The target is an archaeal RelE, the toxin of a toxin–antitoxin pair, or addiction module. The site of interest combines a strand with the helices beside it, and the binder is a nanobody.

Target sequence: MVGWRVEFSSEAVRDLQFLETEAAKRIVKKLESITPYPQRHLSKIVGADDYKLRIGDYRVIIILVHGSKTIFVERVGHRKNVYKSLR

Starting nanobody: EVQLVESGGGVVQPGRSLRLSCAASGFELFLYSMHWVRQAPGKGLEWIGNIALAGSTNYNPSLKSLVTISRDDSTNTLYLQMNSLRAEDTAIYYCARGSGSGSGDTNFGLADYWGKGTLVTVSS

Modelled complex:
Amino acid sequence: MVGWRVEFSSEAVRDLQFLETEAAKRIVKKLESITPYPQRHLSKIVGADDYKLRIGDYRVIIILVHGSKTIFVERVGHRKNVYKSLR
Amino acid sequence: EVQLVESGGGVVQPGRSLRLSCAASGFELFLYSMHWVRQAPGKGLEWIGNIALAGSTNYNPSLKSLVTISRDDSTNTLYLQMNSLRAEDTAIYYCARGSGSGSGDTNFGLADYWGKGTLVTVSS
Repeated sequence: MVGWRVEFSSEAVRDLQFLETEAAKRIVKKLESITPYPQRHLSKIVGADDYKLRIGDYRVIIILVHGSKTIFVERVGHRKNVYKSLR
Repeated sequence: EVQLVESGGGVVQPGRSLRLSCAASGFELFLYSMHWVRQAPGKGLEWIGNIALAGSTNYNPSLKSLVTISRDDSTNTLYLQMNSLRAEDTAIYYCARGSGSGSGDTNFGLADYWGKGTLVTVSS
């Protein structure tokens, strides 16, 4: 069975491009690795429909689109800042 | 400076397979959507497909069973595998750098850098 697809908002792409290359690489590779069963790796954000994926001090904010089996990455950032940009 | 250099083109017999390469410099491939596009003599541009951040691929439906796009992040190289080549596959093949959103959109007009292309001739 083919796993989930990963897609990115334009904001998330810009977020990654501003990170140090090694951090961006770890985040992208982690996203690739979770595609067979993404929910196993995700925690639901309290009070929201979004999920988070933790990579060290970084967080990836995710919406799961079940109809198309898409991991939609909304934002990427340091844990201290990433939740401030959600809306 | 961003550069994209395609290679691997040439003359091949119908029914054969060919793998094209696109060497990228000046940026990291894994941070962008990378596209393959071709142009047959006297024709417009035809989108072949893309590979997005985190490895998702999308293909032109008319070519989906014949092509595979991959990349090797350690060598910063994009690949196009083509199988069961036909005379109508004769074209200049380009790689292009897109936005990286992963939408799978055929709108490669948003691509900001293009290679010079590599010619594939399928001759019976």

Residues are numbered sequentially along each chain, with no antibody numbering scheme. Nothing here comes from experiment: every structure and every effect on binding is a prediction.

On the target, the strand runs from Arg5 to Phe8, and the helices mix nonpolar residues such as Val13, Leu16 and Val28 with polar ones such as Gln17, Lys25 and Glu32. Of the nanobody's three binding loops, CDR1 starts out against the helices and CDR2 along the strand, with CDR3 nearby. A script picks the mutations, applying each new choice to the best design so far.

## Tyrosine at 58

What does Asn58→Tyr do in the binder's CDR2? Predicted binding is about the same. Asparagine hydrogen-bonds to the target's Arg5, whereas tyrosine lies against that arginine and bonds to Glu7. The two arrangements seem to be of similar worth, and the starting design stays.

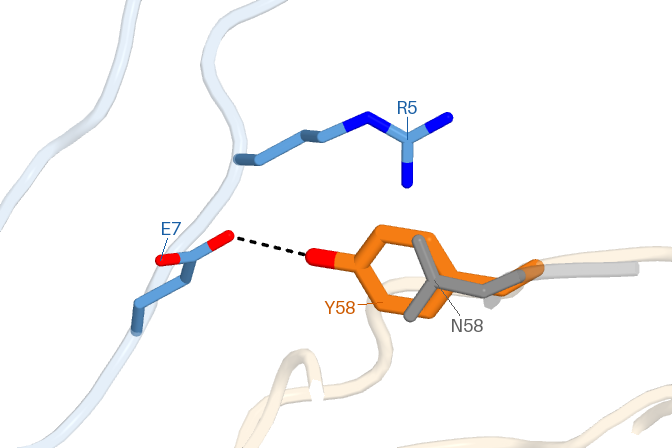
Asn58→Tyr, with the old side chain in gray, the new one in orange and the target's Arg5 and Glu7 in blue. Only one of the repeated predictions is pictured each time, with dashes for its possible hydrogen bonds; the text follows the consensus of the predictions, so the two can differ.

## Lysine at 56

How does Ser56→Lys fare in the same loop? Predicted binding is far weaker. Serine makes a hydrogen bond to the backbone of the target's Val6, and with lysine the model cannot place the nanobody reliably. A long, charged chain is probably a poor substitute for a small hydroxyl so close to the strand.

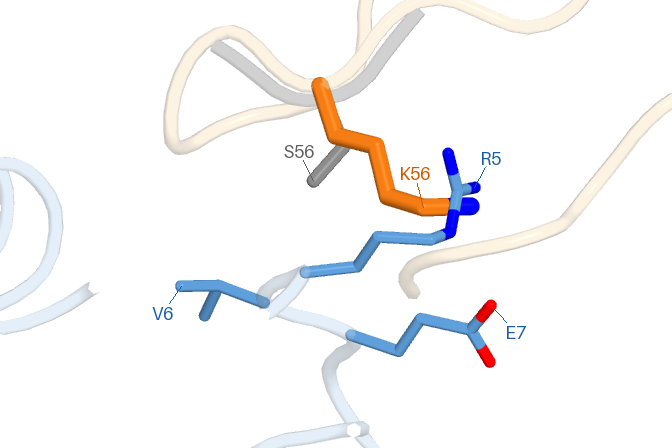
Ser56→Lys, laid onto the earlier pose beside the target's Arg5, Val6 and Glu7.

## Tyrosine at 56

What about Ser56→Tyr, which keeps a hydroxyl? This design is less likely to bind, by the model, and its pose is uncertain. Tyrosine carries its hydroxyl at the far end of a ring, presumably too far out to reproduce serine's bond to the target's Val6.

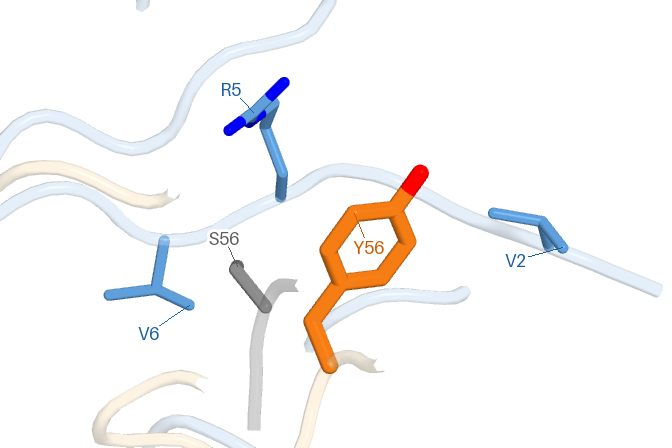
Ser56→Tyr with the target's Val2, Arg5 and Val6.

## Proline at 28

How does CDR1 respond to Glu28→Pro? The mutation is computed to be unfavorable. Glutamate rests against the target's Thr21, while the proline design has no dependable pose. Losing that contact or constraining the loop's backbone could be responsible.

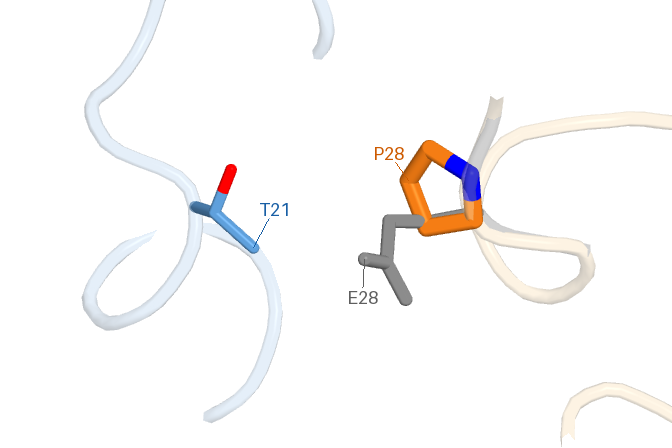
Glu28→Pro, laid onto the earlier pose next to the target's Thr21.

## Aspartate at 107

Does adding a negative charge to CDR3 with Asn107→Asp matter? Predicted binding hardly moves. Neither residue makes lasting contact with the target, which fits the lack of effect, and the mutation is not kept.

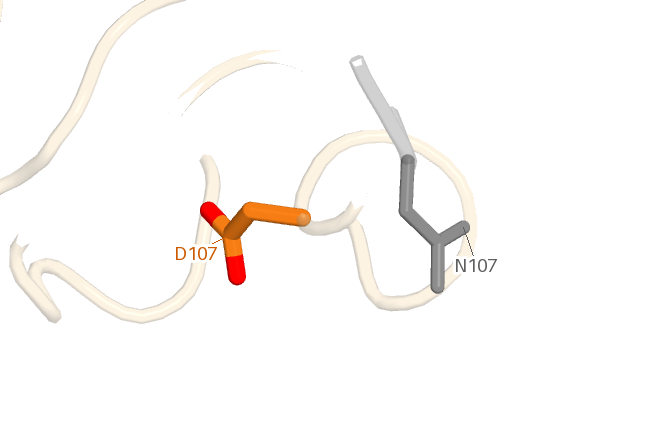
Asn107→Asp, with no target residue close enough to be drawn.

## Aspartate at 57

And a negative charge in CDR2, through Thr57→Asp? This is computed to be roughly neutral, so threonine stays. Both residues hydrogen-bond to the target's Arg5 through their own backbone, which may be why the side chain matters little. Aspartate gains no salt bridge despite the nearby positive charge.

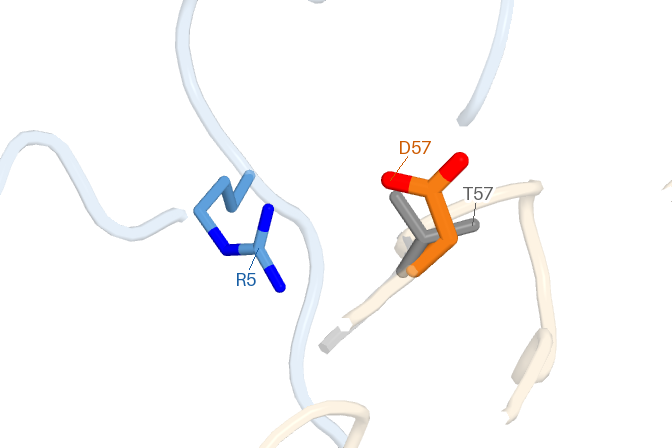
Thr57→Asp beside the target's Arg5.

## Isoleucine at 100

What happens when Gly100→Ile puts a branched side chain in CDR3? It is predicted to diminish binding. Glycine only grazes the target's Val13, and with isoleucine no clear binding arrangement emerges. Isoleucine branches right next to the backbone, which this loop may accommodate poorly.

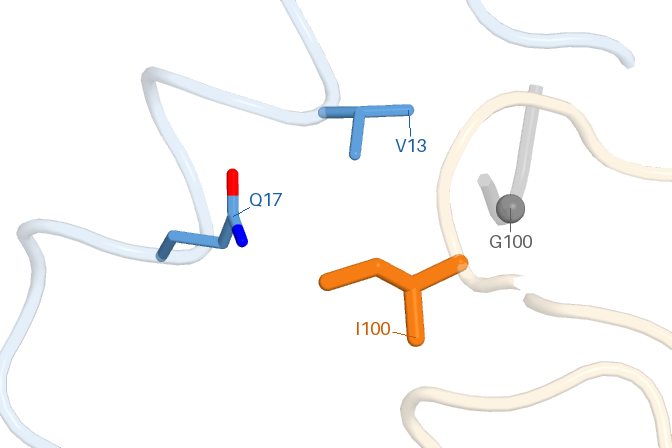
Gly100→Ile with the target's Val13 and Gln17.

## Asparagine at 56

Can another compact polar residue serve in CDR2, as in Ser56→Asn? Predicted binding is weaker. The model no longer settles on a pose, so there is no sign that the amide takes over serine's bond to the target's Val6. Even a modest increase in size may upset the geometry.

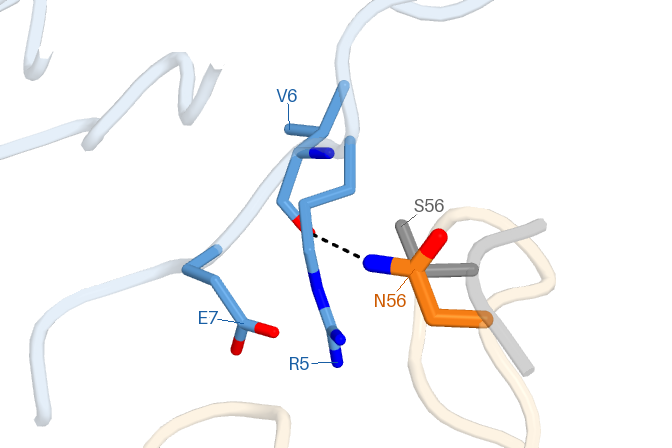
Ser56→Asn near the target's Arg5, Val6 and Glu7.

## Glycine at 101

What comes of removing a CDR3 side chain with Ser101→Gly? Predicted binding is stronger, and this becomes the best design so far.

The position itself has little contact: serine brushes the target's Phe8 and Val13, and glycine brushes Ser10 and Val13. The larger change is at the binder's Ser103, which now sits against the target's Phe8 and hydrogen-bonds to its main chain, including a backbone-to-backbone bond. Glycine's flexibility plausibly lets the loop settle against the strand.

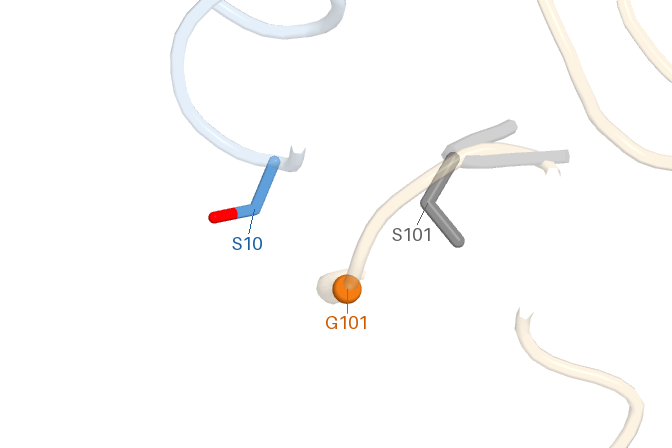
Ser101→Gly near the target's Ser10, with the old binder laid onto the new pose.

## Glutamine at 104

With Gly101 in place, what does Gly104→Gln do further along CDR3? The design is about as likely to bind, by the model, and glycine is retained. Glycine's backbone bonds to the target's Glu7, while glutamine leans on Glu7 and bonds to Arg5. The binder's Ser103 also loses a hydrogen bond to Glu7, so gains and losses may cancel.

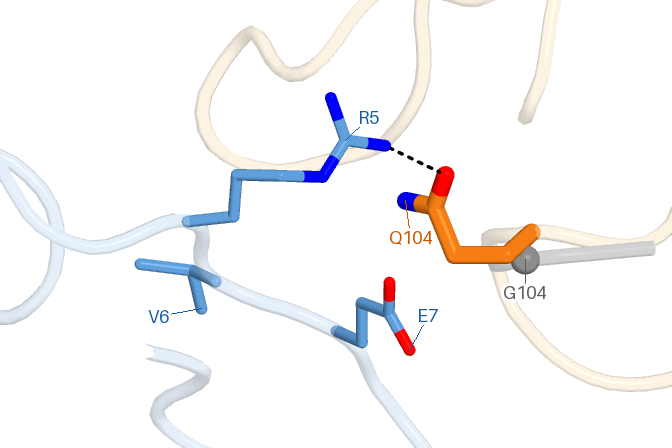
Gly104→Gln with the target's Arg5, Val6 and Glu7.

## Phenylalanine at 29, leucine at 100

How do Leu29→Phe in CDR1 and Gly100→Leu in CDR3 fare together? The pair is predicted to boost binding, and both join Gly101 in the best design so far.

Position 29 has no persistent target contact before or after. Gly100 has none at this stage either, but leucine lightly touches the target's Val13 and Gln17. The binder's Leu53 shifts from the target's Val13 to Val28, and its Ser103 gives up the bonds to Phe8's backbone. This suggests a resettling of the interface, and neither mutation can be credited alone. Nor is it a clean comparison with isoleucine at 100, which had neither Phe29 nor Gly101 alongside it.

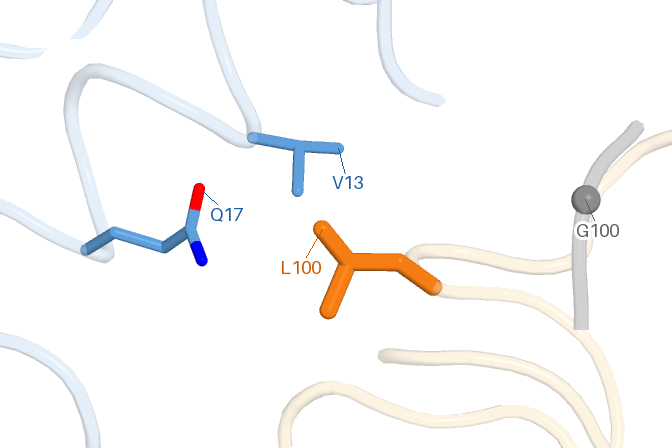
Gly100→Leu near the target's Val13 and Gln17, with the old binder laid onto the new pose.

## Proline at 55

What if Gly55→Pro stiffens CDR2? The design is far less likely to bind, by the model. Proline presses against the target's Glu32, which glycine only skims. The binder's Leu31 gains contact with the target's Leu16 and Gln17, while its Leu53 leaves Val28. These shifts hardly explain so large a drop; the loop may need a backbone shape that glycine allows and proline forbids.

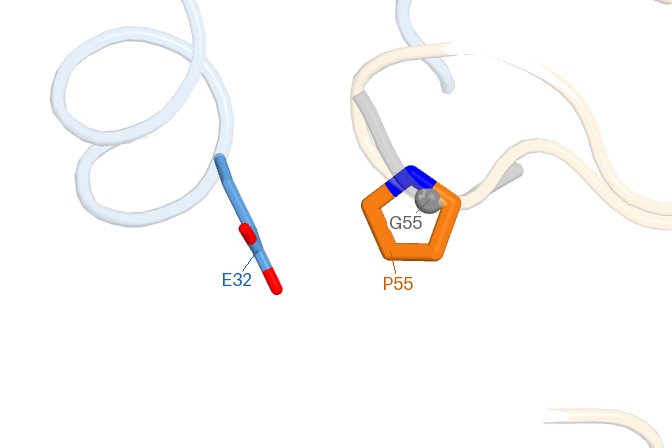
Gly55→Pro beside the target's Glu32.

## Arginine at 56

Does the long, positive side chain of Ser56→Arg suit CDR2? The mutation is computed to be unfavorable. Arginine lies along the target's Arg5 and Glu7 and forms a salt bridge with Glu7, but it also brings like charge close to Arg5.

Serine's bond to Val6 disappears, as do the bonds from the binder's Thr57 and Asn58 to Arg5. The salt bridge, even with added contact between the binder's Leu31 and the target's Leu16, apparently cannot repay those losses.

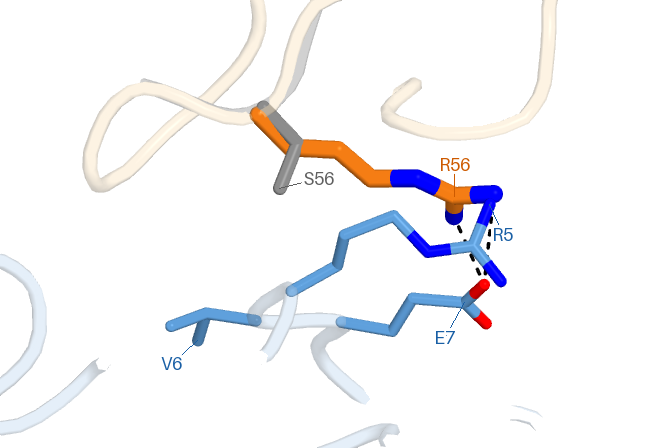
Ser56→Arg with the target's Arg5, Val6 and Glu7.

## Histidine at 100

How does a polar ring compare in CDR3, with Leu100→His? Predicted binding is weaker. Leucine's light touch on the target's Val13 and Gln17 gives way to packing and a hydrogen bond with Gln17 alone. The binder's Leu31 and Ala54 pick up the target's Leu16 and Glu32, respectively, and its Leu53 loses Val28. Nonpolar contact near Val13 may be worth more than the new bond.

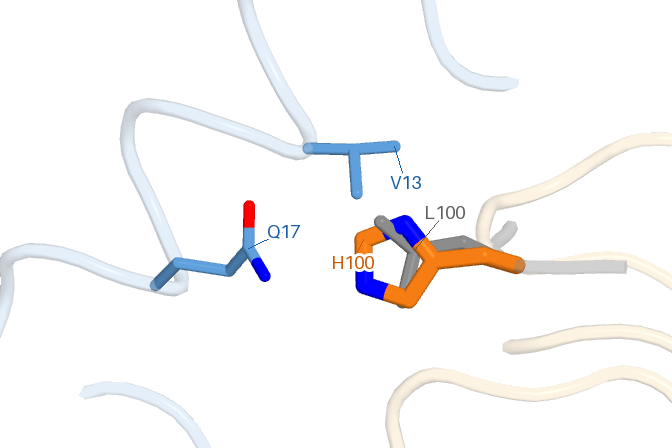
Leu100→His with the target's Val13 and Gln17.

## Tryptophan at 31

What does the extra bulk of Leu31→Trp do in CDR1? It is predicted to diminish binding. Leucine just reaches the target's Leu16 and Gln17, whereas tryptophan lies against both and against Ala24. However, the binder's Phe30 loses its own contact with Ala24, so the large ring may be displacing a useful neighbor.

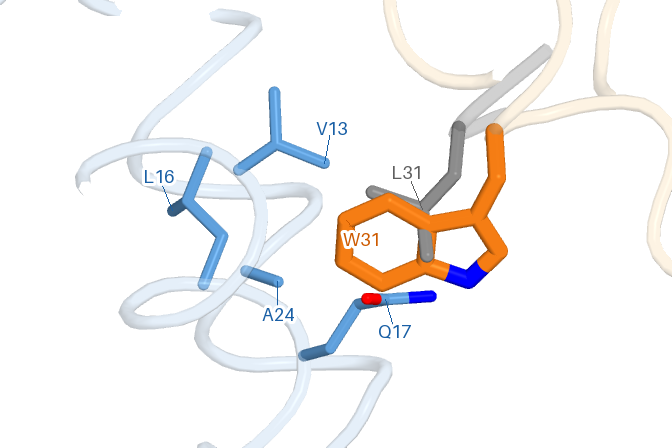
Leu31→Trp among the target's Val13, Leu16, Gln17 and Ala24.

## Tryptophan at 58

And the same ring in CDR2, through Asn58→Trp? This is computed to be favorable, and it is carried into the best design so far.

Asparagine's hydrogen bond to the target's Arg5 is replaced by packing against that residue. Aromatic rings pair well with arginine's flat, charged end, and tryptophan's broader face might explain why it helps where tyrosine, in an earlier design, makes no difference. Elsewhere, the binder's Leu31 gains the target's Leu16, its Ala54 gains Glu32 and its Leu53 loses Val28. Those same shifts accompany histidine at 100, so they are unlikely to explain the gain alone.

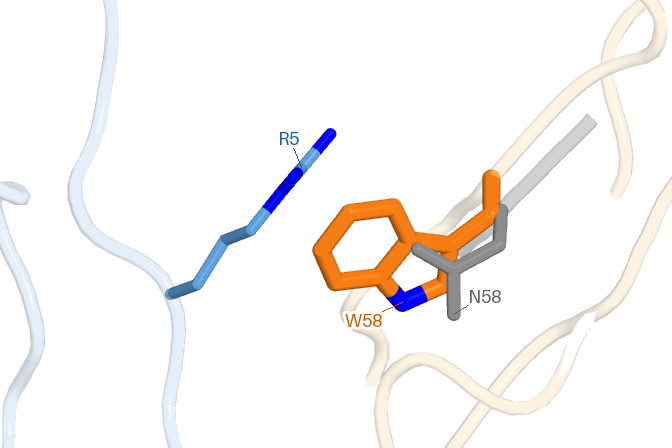
Asn58→Trp beside the target's Arg5.

## Arginine at 100

What follows from placing a charge in CDR3 with Leu100→Arg? The design is less likely to bind, by the model. Leucine by now sits against the target's Val13, while arginine lies against Gln17 instead. As with histidine, exchanging a nonpolar partner for a polar one appears to be a poor trade.

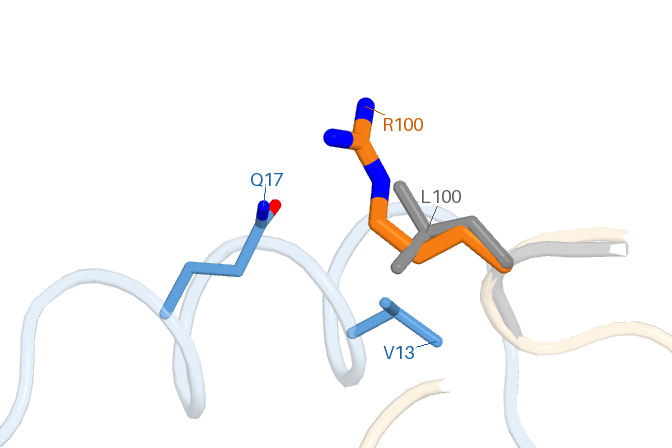
Leu100→Arg with the target's Val13 and Gln17.

## What this target wants

The best design overall carries Leu29→Phe, Asn58→Trp, Gly100→Leu and Ser101→Gly. Its predicted binding is far stronger than the starting nanobody's, though confidence in the modelled interface is only moderate.

Final nanobody: EVQLVESGGGVVQPGRSLRLSCAASGFEFFLYSMHWVRQAPGKGLEWIGNIALAGSTWYNPSLKSLVTISRDDSTNTLYLQMNSLRAEDTAIYYCARGSLGGSGDTNFGLADYWGKGTLVTVSS

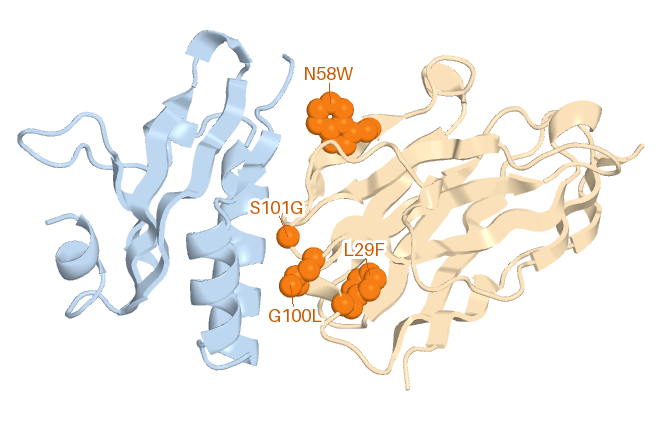
The whole final complex, with the target in pale blue, the binder in pale orange and the side chains that differ from the start as orange spheres.

Along the target's strand, the predictions favor a close-fitting CDR2. That means a small serine at 56 bonding to the backbone of the target's Val6, a backbone bond from position 57 to Arg5, and a broad tryptophan ring at 58 against the same arginine. The binder's nonpolar Leu53 and Ala54 cover the target's Phe8, with Ala54 also reaching Val6 and Glu32.

On the helices, they favor hydrophobic side chains that leave room for one another: the binder's Phe30 on the target's Ala24, Lys25 and Val28, its Leu31 on Leu16, and its Leu100 on Val13. Framework residue Asp73 adds a backbone hydrogen bond to the target's Lys25. Glycine is preferred over proline at 55 and over serine at 101, probably for loop shape, while Phe29 is supported only as Leu100's companion.

The predictions argue against larger residues at binder position 56, proline at 28 or 55, tryptophan at 31, and histidine or arginine at 100, as well as isoleucine there in the starting loop. A new salt bridge or a wider contact tends not to improve predicted binding when it costs the hydrogen bonds along CDR2 or displaces a well-seated neighbor.